# Side-chain substitutions at a nanobody interface with a C39 peptidase domain

The site considered here, on a cysteine peptidase family C39 domain-containing protein from Gammaproteobacteria, posed a problem of mixed chemistry. Aliphatic and aromatic side chains from helix and strand lay among polar and charged ones, so a nanobody (VHH) had to complement an uneven surface while paying for the water it displaced.

Target sequence: MDSCHKIDYGLYALEILAQYHNVSVNLEEIKHRFDTDGTGLGLTSWLLAAKSLELKVKQVKKTIDRLNFISLPALVWREDGRHFILTKVSKEANRYLIFDLEQRNPRVLEQSEFEALYQGHIIL

Starting nanobody: QLQLVESGGGLVQAGGSMRLSCAASRNVGFDPVGWHRQAPGKQRELVAKIVAGFIDYADSVKGRFTISRDNTKNTVYLQMNSLKVEDTAVYYCAAYNFSPDRTYWGQGTQVTVSS

The predicted pose of the binder on its target:
């Protein structure tokens, strides 16, 4: 296991969101139960893992203009596995505050940047 | 606007323990939050930082201090164990808000460690 190994950002997000809700996570147990082929958590497995931790989660399809009506933080699911957590939406500024799982830091996205990354799928 | 209020400081004997609290007026669970300290005649220094579960410590406090957070109370804690006289300082809580781009500081709480 070196730094070139593909990182499962879904698993990373699960730990962060669970901790945000004061839920302890045993990542090795989650991987054993839900990532049986070792390729990372898919959407279905992610939802099952989150529910096993008693997190109330629901995958939905939402257009960008609907994102100001949802509970945040929420996990933005991407088909390429480069998920991120949406933490705040500023309608008046057309800006989106995310937690960037790759950089391990918050980041402000402008409208065009967010549009380029958002694929319509979000886990509430 | 984000308000930060520190509490928990006071006088403690060397070798003792103390817990500082930083109560935020809103959730800061995804904002960088840090404890800083300033001893008399010295520059303010970062002691511990937490960002969404990622934690970093100054070398001088590793193994003795623990930062933690309770998001249901919008509160960040600094548990200080094995206190030394050189830990004497005013301790400040700081949070970085990305929208607007601003650092917010509390008023500080005095920690005095006596021999």

All structures were computed, and every outcome was a prediction from a modelled interface, not a measurement. Numbering runs sequentially along each chain and follows no antibody scheme.

Initially, Phe30 of the binder's CDR1 lay against target Ile16, Tyr20, Pro73, Ile85, Thr87 and Phe99. In CDR2, Val51, Ala52 and Phe54 gathered around target Phe99, while binder Pro32 (CDR1) and Phe98 (CDR3) met target Pro106. Binder Asn27, Asp70 and Asn71 supplied hydrogen bonds.

## Phe30→Ala and Pro32→Asn

Combining Phe30→Ala and Pro32→Asn in CDR1 gave far lower predicted affinity than the starting design. The mutant could not be placed reliably on the target. Removing a ring that bridged the target's helix and strands was a plausible cause, although its effect could not be separated from losing the proline.

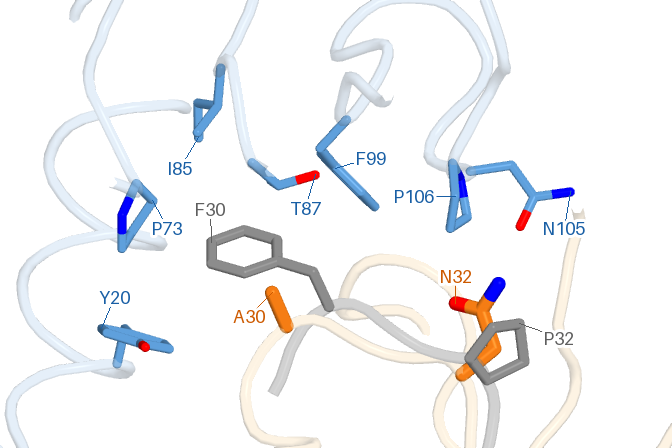
Phe30→Ala and Pro32→Asn laid onto the earlier pose, with old side chains gray, new ones orange and target residues, including Tyr20, Phe99 and Pro106, blue. Dashes in these pictures mark polar contacts in a single prediction; the text counts only contacts that most of the models share.

## Phe98→Glu

Phe98→Glu in CDR3 left predicted affinity essentially unchanged and was not retained. Glutamate preserved the ring's contacts with target Leu97 and Pro106 and also reached Arg107 and Val108. An aromatic residue thus appeared dispensable here, and wider contact brought no evident benefit.

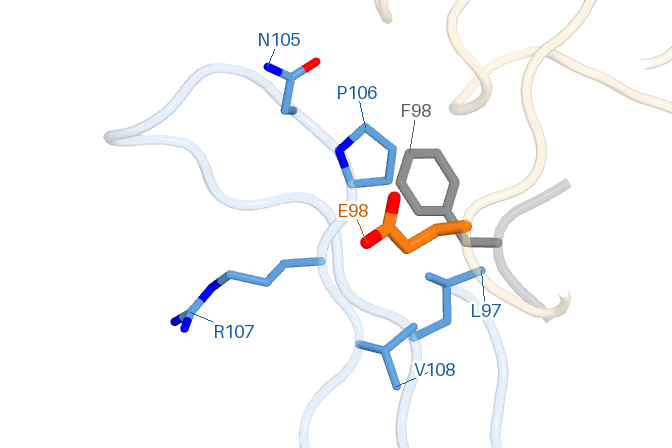
Phe98→Glu beside target Leu97, Pro106, Arg107 and Val108.

## Ala52→Met

Ala52→Met in CDR2 made the modelled interaction weaker. Alanine's methyl group had rested against target Ile16 and Phe99, whereas the mutant had no dependable binding geometry. Since methionine is also nonpolar, its length was the likelier difficulty.

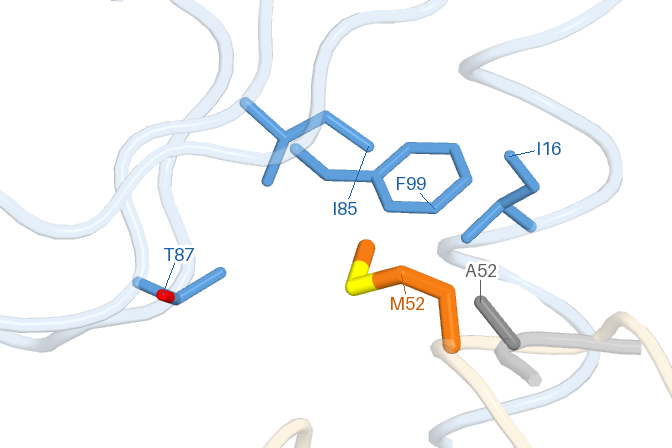
Ala52→Met with target Ile16, Ile85, Thr87 and Phe99.

## Val51→Lys and Phe54→Lys

Together, Val51→Lys and Phe54→Lys lowered predicted affinity sharply. Both original CDR2 residues had touched target Phe99, and the phenylalanine also met target Ile16 and Arg104. No trustworthy pose emerged, but positive charges would probably suit neither a nonpolar patch nor the neighbouring arginine.

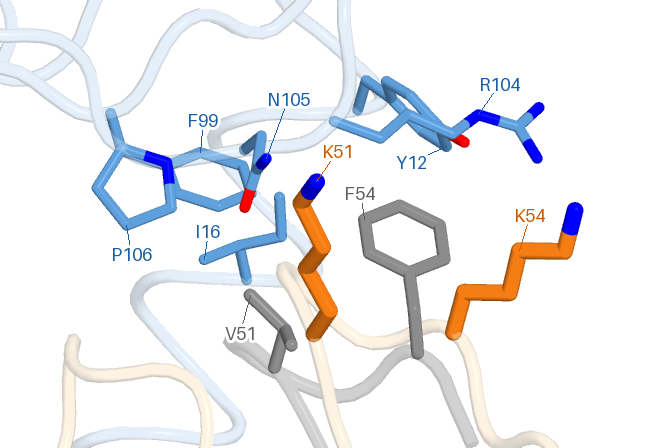
Val51→Lys and Phe54→Lys superimposed on the earlier pose, near target Ile16, Phe99 and Arg104.

## Phe30→Tyr and Gly53→Leu

The mutant carrying Phe30→Tyr and Gly53→Leu had lower predicted affinity, and its placement was uncertain. Tyrosine added a hydroxyl to a ring in largely nonpolar surroundings, while leucine added bulk where the CDR2 glycine had only grazed target Gln19. Either mutation could have been responsible.

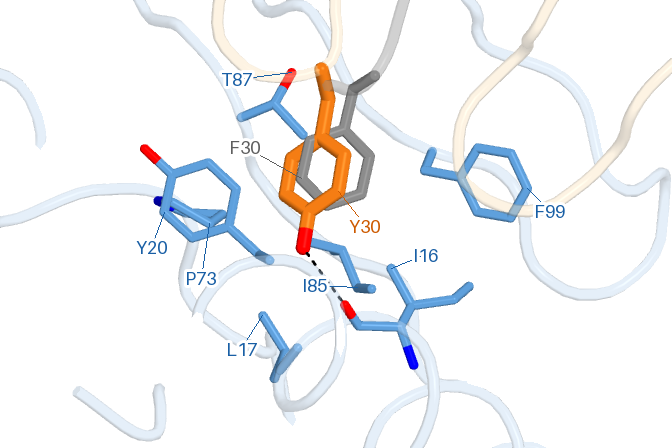
Phe30→Tyr among target Ile16, Tyr20, Pro73, Ile85 and Phe99.

## Pro32→Ser and Phe98→Ala

Pairing Pro32→Ser with Phe98→Ala made little difference to the modelled interaction, so the starting sequence remained the best design so far. Serine lost proline's contact with target Pro106, while alanine kept its own but gave up target Leu97. The mutations might have been individually neutral or might have offset each other.

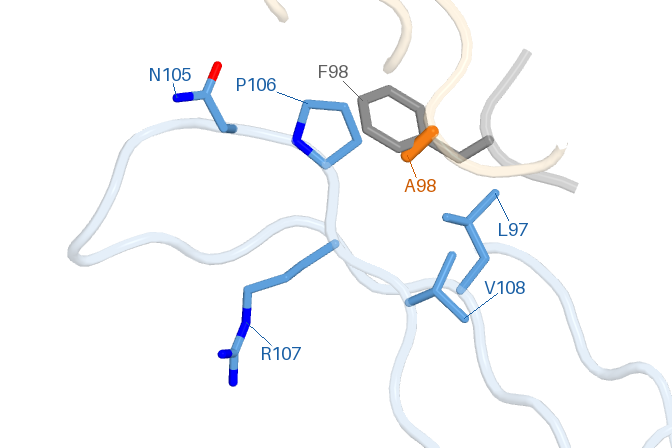
Phe98→Ala near target Leu97, Pro106 and Val108.

## Phe98→Val

With Phe98→Val, predicted affinity was higher, and the mutation was carried forward. Valine stayed against target Pro106 and exchanged target Leu97 for Val108. The gain came despite a lost hydrogen bond from binder Asn71 to the backbone of target Tyr20, suggesting that a compact side chain fitted this strand better.

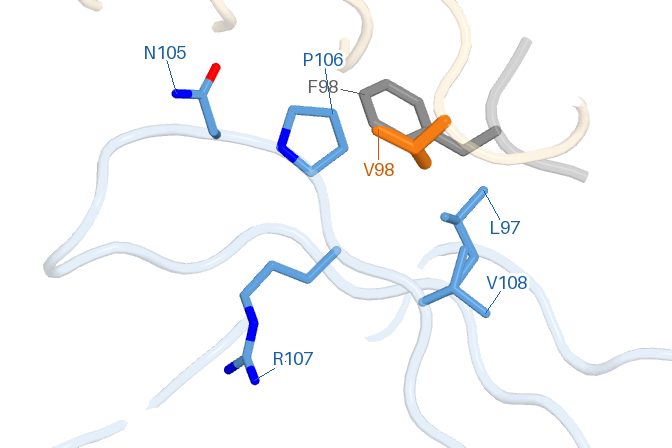
Phe98→Val alongside target Leu97, Pro106 and Val108.

## Phe30→Leu and Pro32→Glu

Added to the Val98 design, Phe30→Leu and Pro32→Glu weakened the modelled interaction. Leucine no longer reached target Ile16 or Ile85, and glutamate merely brushed target Asn105 and Pro106. Binder Phe54 also withdrew from target Ile16 and Phe99. This thinner nonpolar packing apparently outweighed gains elsewhere, including a hydrogen bond from binder Asn71 to the backbone of target Gln19.

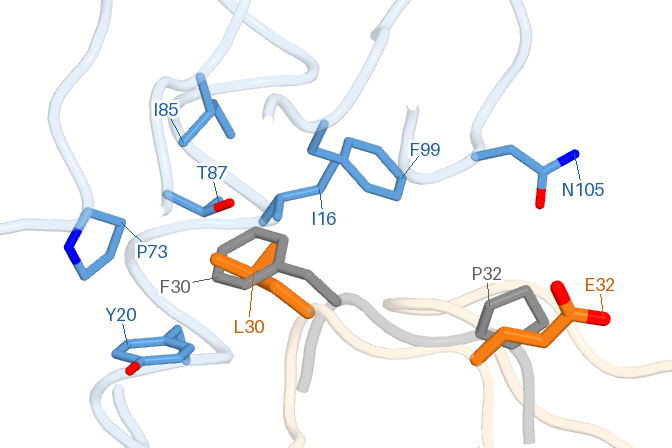
Phe30→Leu and Pro32→Glu with target Ile16, Tyr20, Ile85, Phe99 and Asn105.

## Val98→Ala

Val98→Ala strengthened the modelled interaction, giving the best design so far. Alanine kept target Pro106 and released Val108, so the contacts alone did not explain the gain. Because the same alanine had brought no improvement alongside Pro32→Ser, that serine had probably carried a cost.

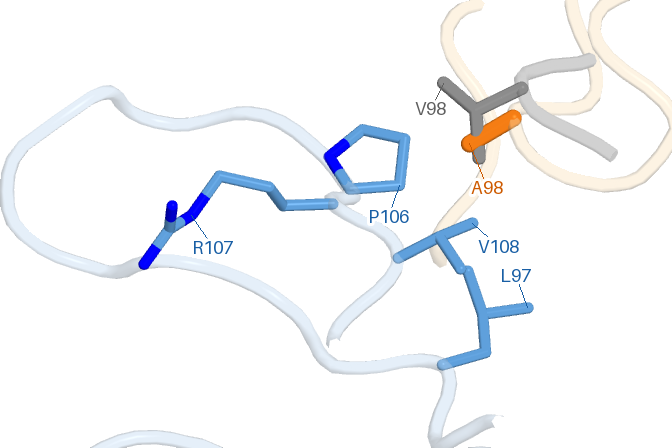
Val98→Ala beside target Leu97, Pro106, Arg107 and Val108.

## Gly29→Phe

With Gly29→Phe in CDR1, predicted affinity was far higher, and the mutation was kept alongside Ala98. Glycine had made no persistent contact, whereas the new ring lay against Ile16, Gln19 and Tyr20 of the target helix. Burial of this surface beside binder Phe30 probably accounted for the improvement.

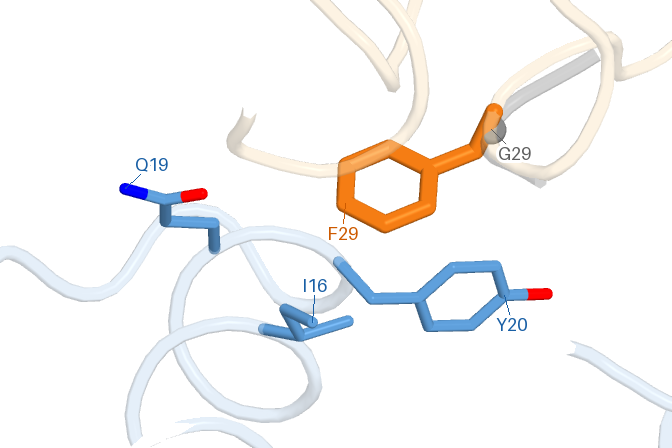
Gly29→Phe with target Ile16, Gln19 and Tyr20.

## Ala52→His

Ala52→His made the modelled interaction much weaker than in the Phe29 design. Histidine retained target Ile16 and Phe99, and both touched and hydrogen-bonded to target Tyr12. However, binder Phe54 lost its packing against target Ile16 and Phe99. The larger, more polar residue seemed to gain its contacts at its neighbour's expense.

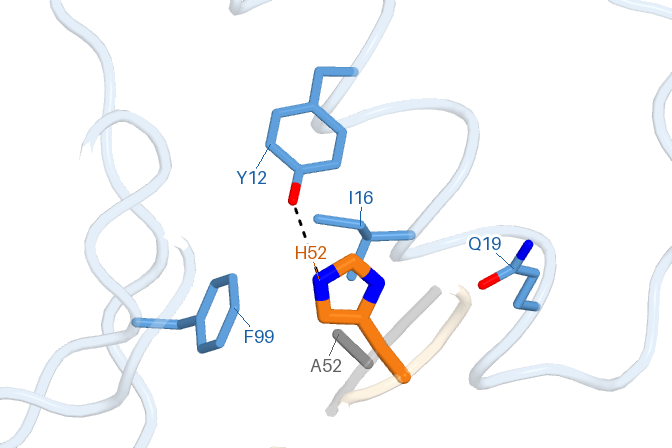
Ala52→His among target Tyr12, Ile16, Gln19 and Phe99.

## Ala52→Tyr and Asp101→Phe

When Ala52→Tyr was combined with Asp101→Phe, predicted affinity fell steeply, and the complex could not be modelled with confidence. Asp101, in CDR3, had lacked any stable target contact. Crowding at position 52 would agree with the methionine and histidine results, although this pair did not isolate it.

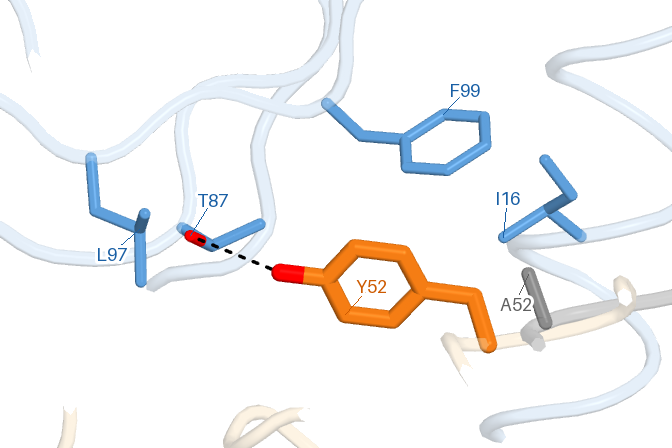
Ala52→Tyr near target Ile16, Thr87, Leu97 and Phe99.

## Phe29→Leu

Phe29→Leu lowered predicted affinity. Leucine still touched target Ile16, Gln19 and Tyr20, but perhaps covered them less fully than a flat ring. Binder Phe54 lost target Ile16, and the framework contacts shifted: Arg69 and Asn71 formed hydrogen bonds to target Gln19, while the bond to the backbone of target Tyr20 disappeared.

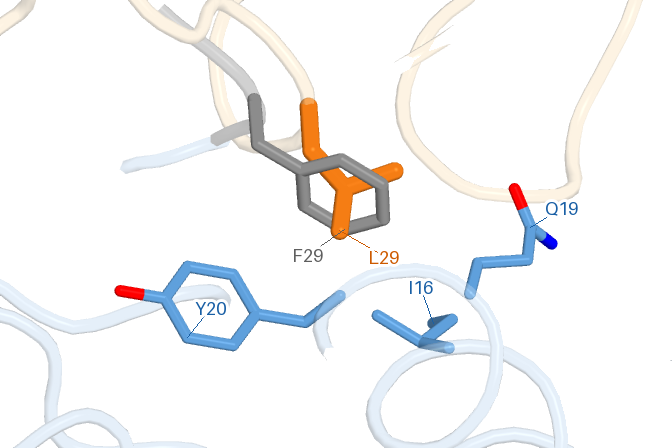
Phe29→Leu beside target Ile16, Gln19 and Tyr20.

## Phe29→Val

Phe29→Val also gave a weaker modelled interaction than the ring. Valine reached only target Tyr20, and binder Phe54 again lost target Ile16. New framework hydrogen bonds to target Gln19 evidently did not compensate for the reduced coverage of the helix.

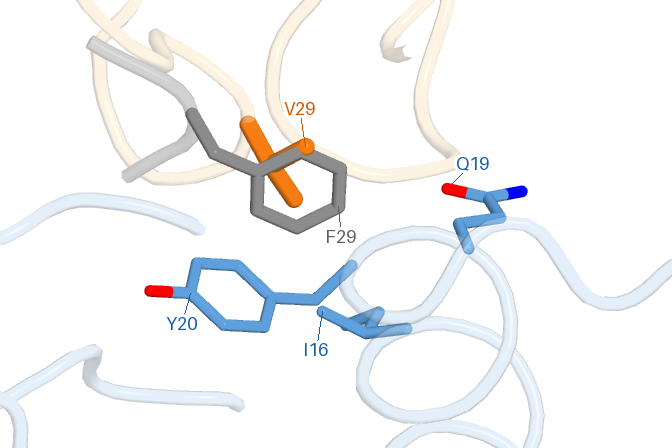
Phe29→Val near target Ile16, Gln19 and Tyr20.

## Phe30→Ile

Phe30→Ile left predicted affinity far lower. Isoleucine touched only target Thr87, having lost Ile16, Tyr20, Pro73, Ile85 and Phe99. As a lone mutation, it indicated that hydrophobicity was not enough at this position: a shorter, β-branched side chain apparently could not span the space between helix and strands.

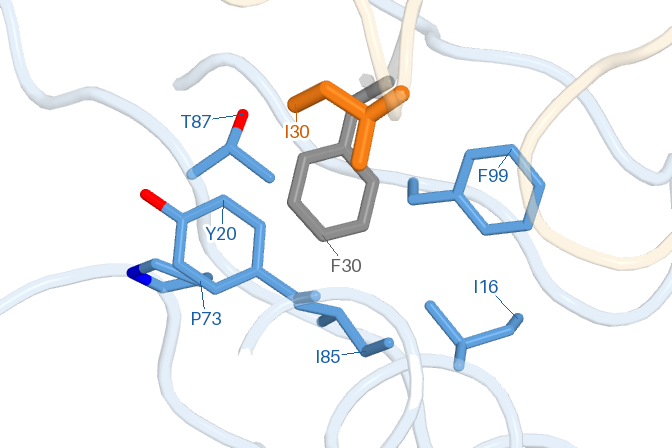
Phe30→Ile among target Ile16, Tyr20, Pro73, Ile85, Thr87 and Phe99.

## Gly53→Ile and Phe54→Tyr

Gly53→Ile and Phe54→Tyr together raised predicted affinity, joining Phe29 and Ala98 in the best design so far. Where glycine had skimmed the helix, isoleucine packed against target Glu15, Ile16 and Gln19. Tyrosine held target Phe99 and Arg104 but relinquished Ile16. The pair appeared to divide helix and strands between them, and neither could be credited alone.

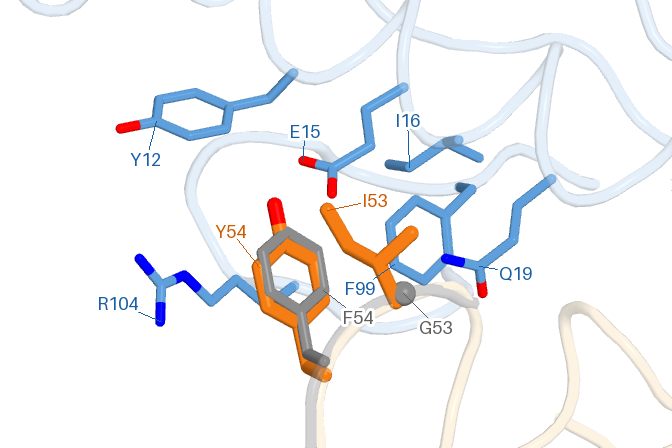
Gly53→Ile and Phe54→Tyr with target Glu15, Ile16, Gln19, Phe99 and Arg104.

## Phe29→Val alongside Ile53 and Tyr54

Repeated in this background, Phe29→Val left the modelled interaction about as strong as before and was not kept. Valine again met only target Tyr20, and binder Ile53 lost target Gln19. Meanwhile, binder Asn27 gained packing against target Tyr20, as did binder Tyr96 against target Pro106. The altered CDR2 may have made the interface less dependent on the ring at position 29.

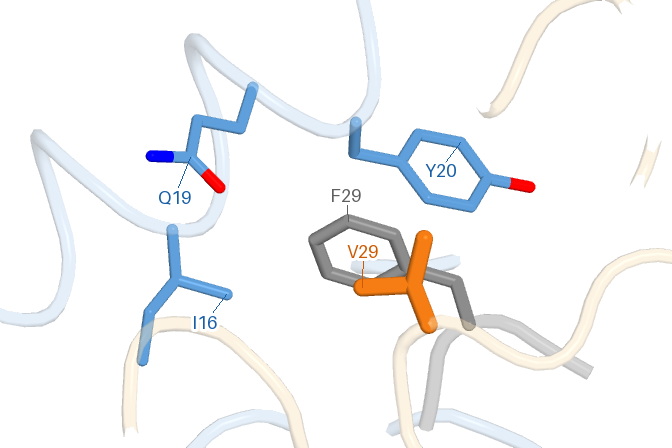
Phe29→Val beside target Ile16, Gln19 and Tyr20.

## Val51→Tyr

Val51→Tyr resulted in lower predicted affinity. Valine had touched only target Phe99, whereas tyrosine also reached target Arg104, Asn105 and Pro106 and hydrogen-bonded to the Asn105 backbone. Binder Ala52, however, lost target Ile16, suggesting that the bulkier residue shifted CDR2 away from the helix.

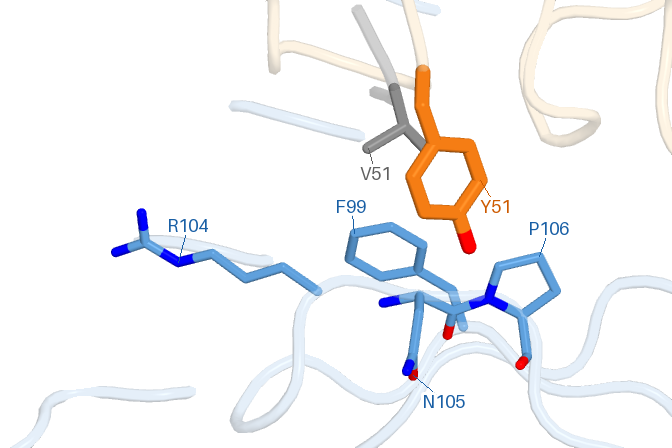
Val51→Tyr with target Phe99, Arg104, Asn105 and Pro106.

## The resulting design and the preferences of the site

The best design overall combined Gly29→Phe, Gly53→Ile, Phe54→Tyr and Phe98→Ala. Its interface was modelled with confidence, and its predicted affinity was far higher than that of the starting nanobody.

Final nanobody: QLQLVESGGGLVQAGGSMRLSCAASRNVFFDPVGWHRQAPGKQRELVAKIVAIYIDYADSVKGRFTISRDNTKNTVYLQMNSLKVEDTAVYYCAAYNASPDRTYWGQGTQVTVSS

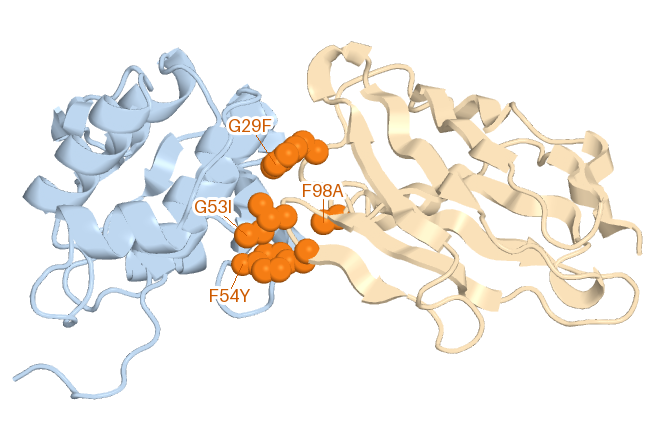
The whole final complex, with the target pale blue, the binder pale orange and the side chains that differ from the start as orange spheres.

The predictions favoured a largely nonpolar binder surface centred on target Ile16, Tyr20 and Phe99. In CDR1, they preferred phenylalanine at position 30 to bridge helix and strands, and another at position 29 to cover the helix, although valine did about as well there once Ile53 and Tyr54 were present. In CDR2, they favoured compact Val51 and Ala52 against target Phe99, followed by the pair of Ile53 on the helix and Tyr54 beside target Arg104. Against target Pro106, alanine was the best residue tried at binder position 98, and binder Pro32 was probably worth keeping.

The models disfavoured replacing binder Phe30, enlarging positions 51 or 52, and placing lysines at 51 and 54 together. Extra hydrogen bonds did not rescue mutants that disturbed the central packing, so fit around target Ile16 and Phe99 appeared to matter more than added polar contacts.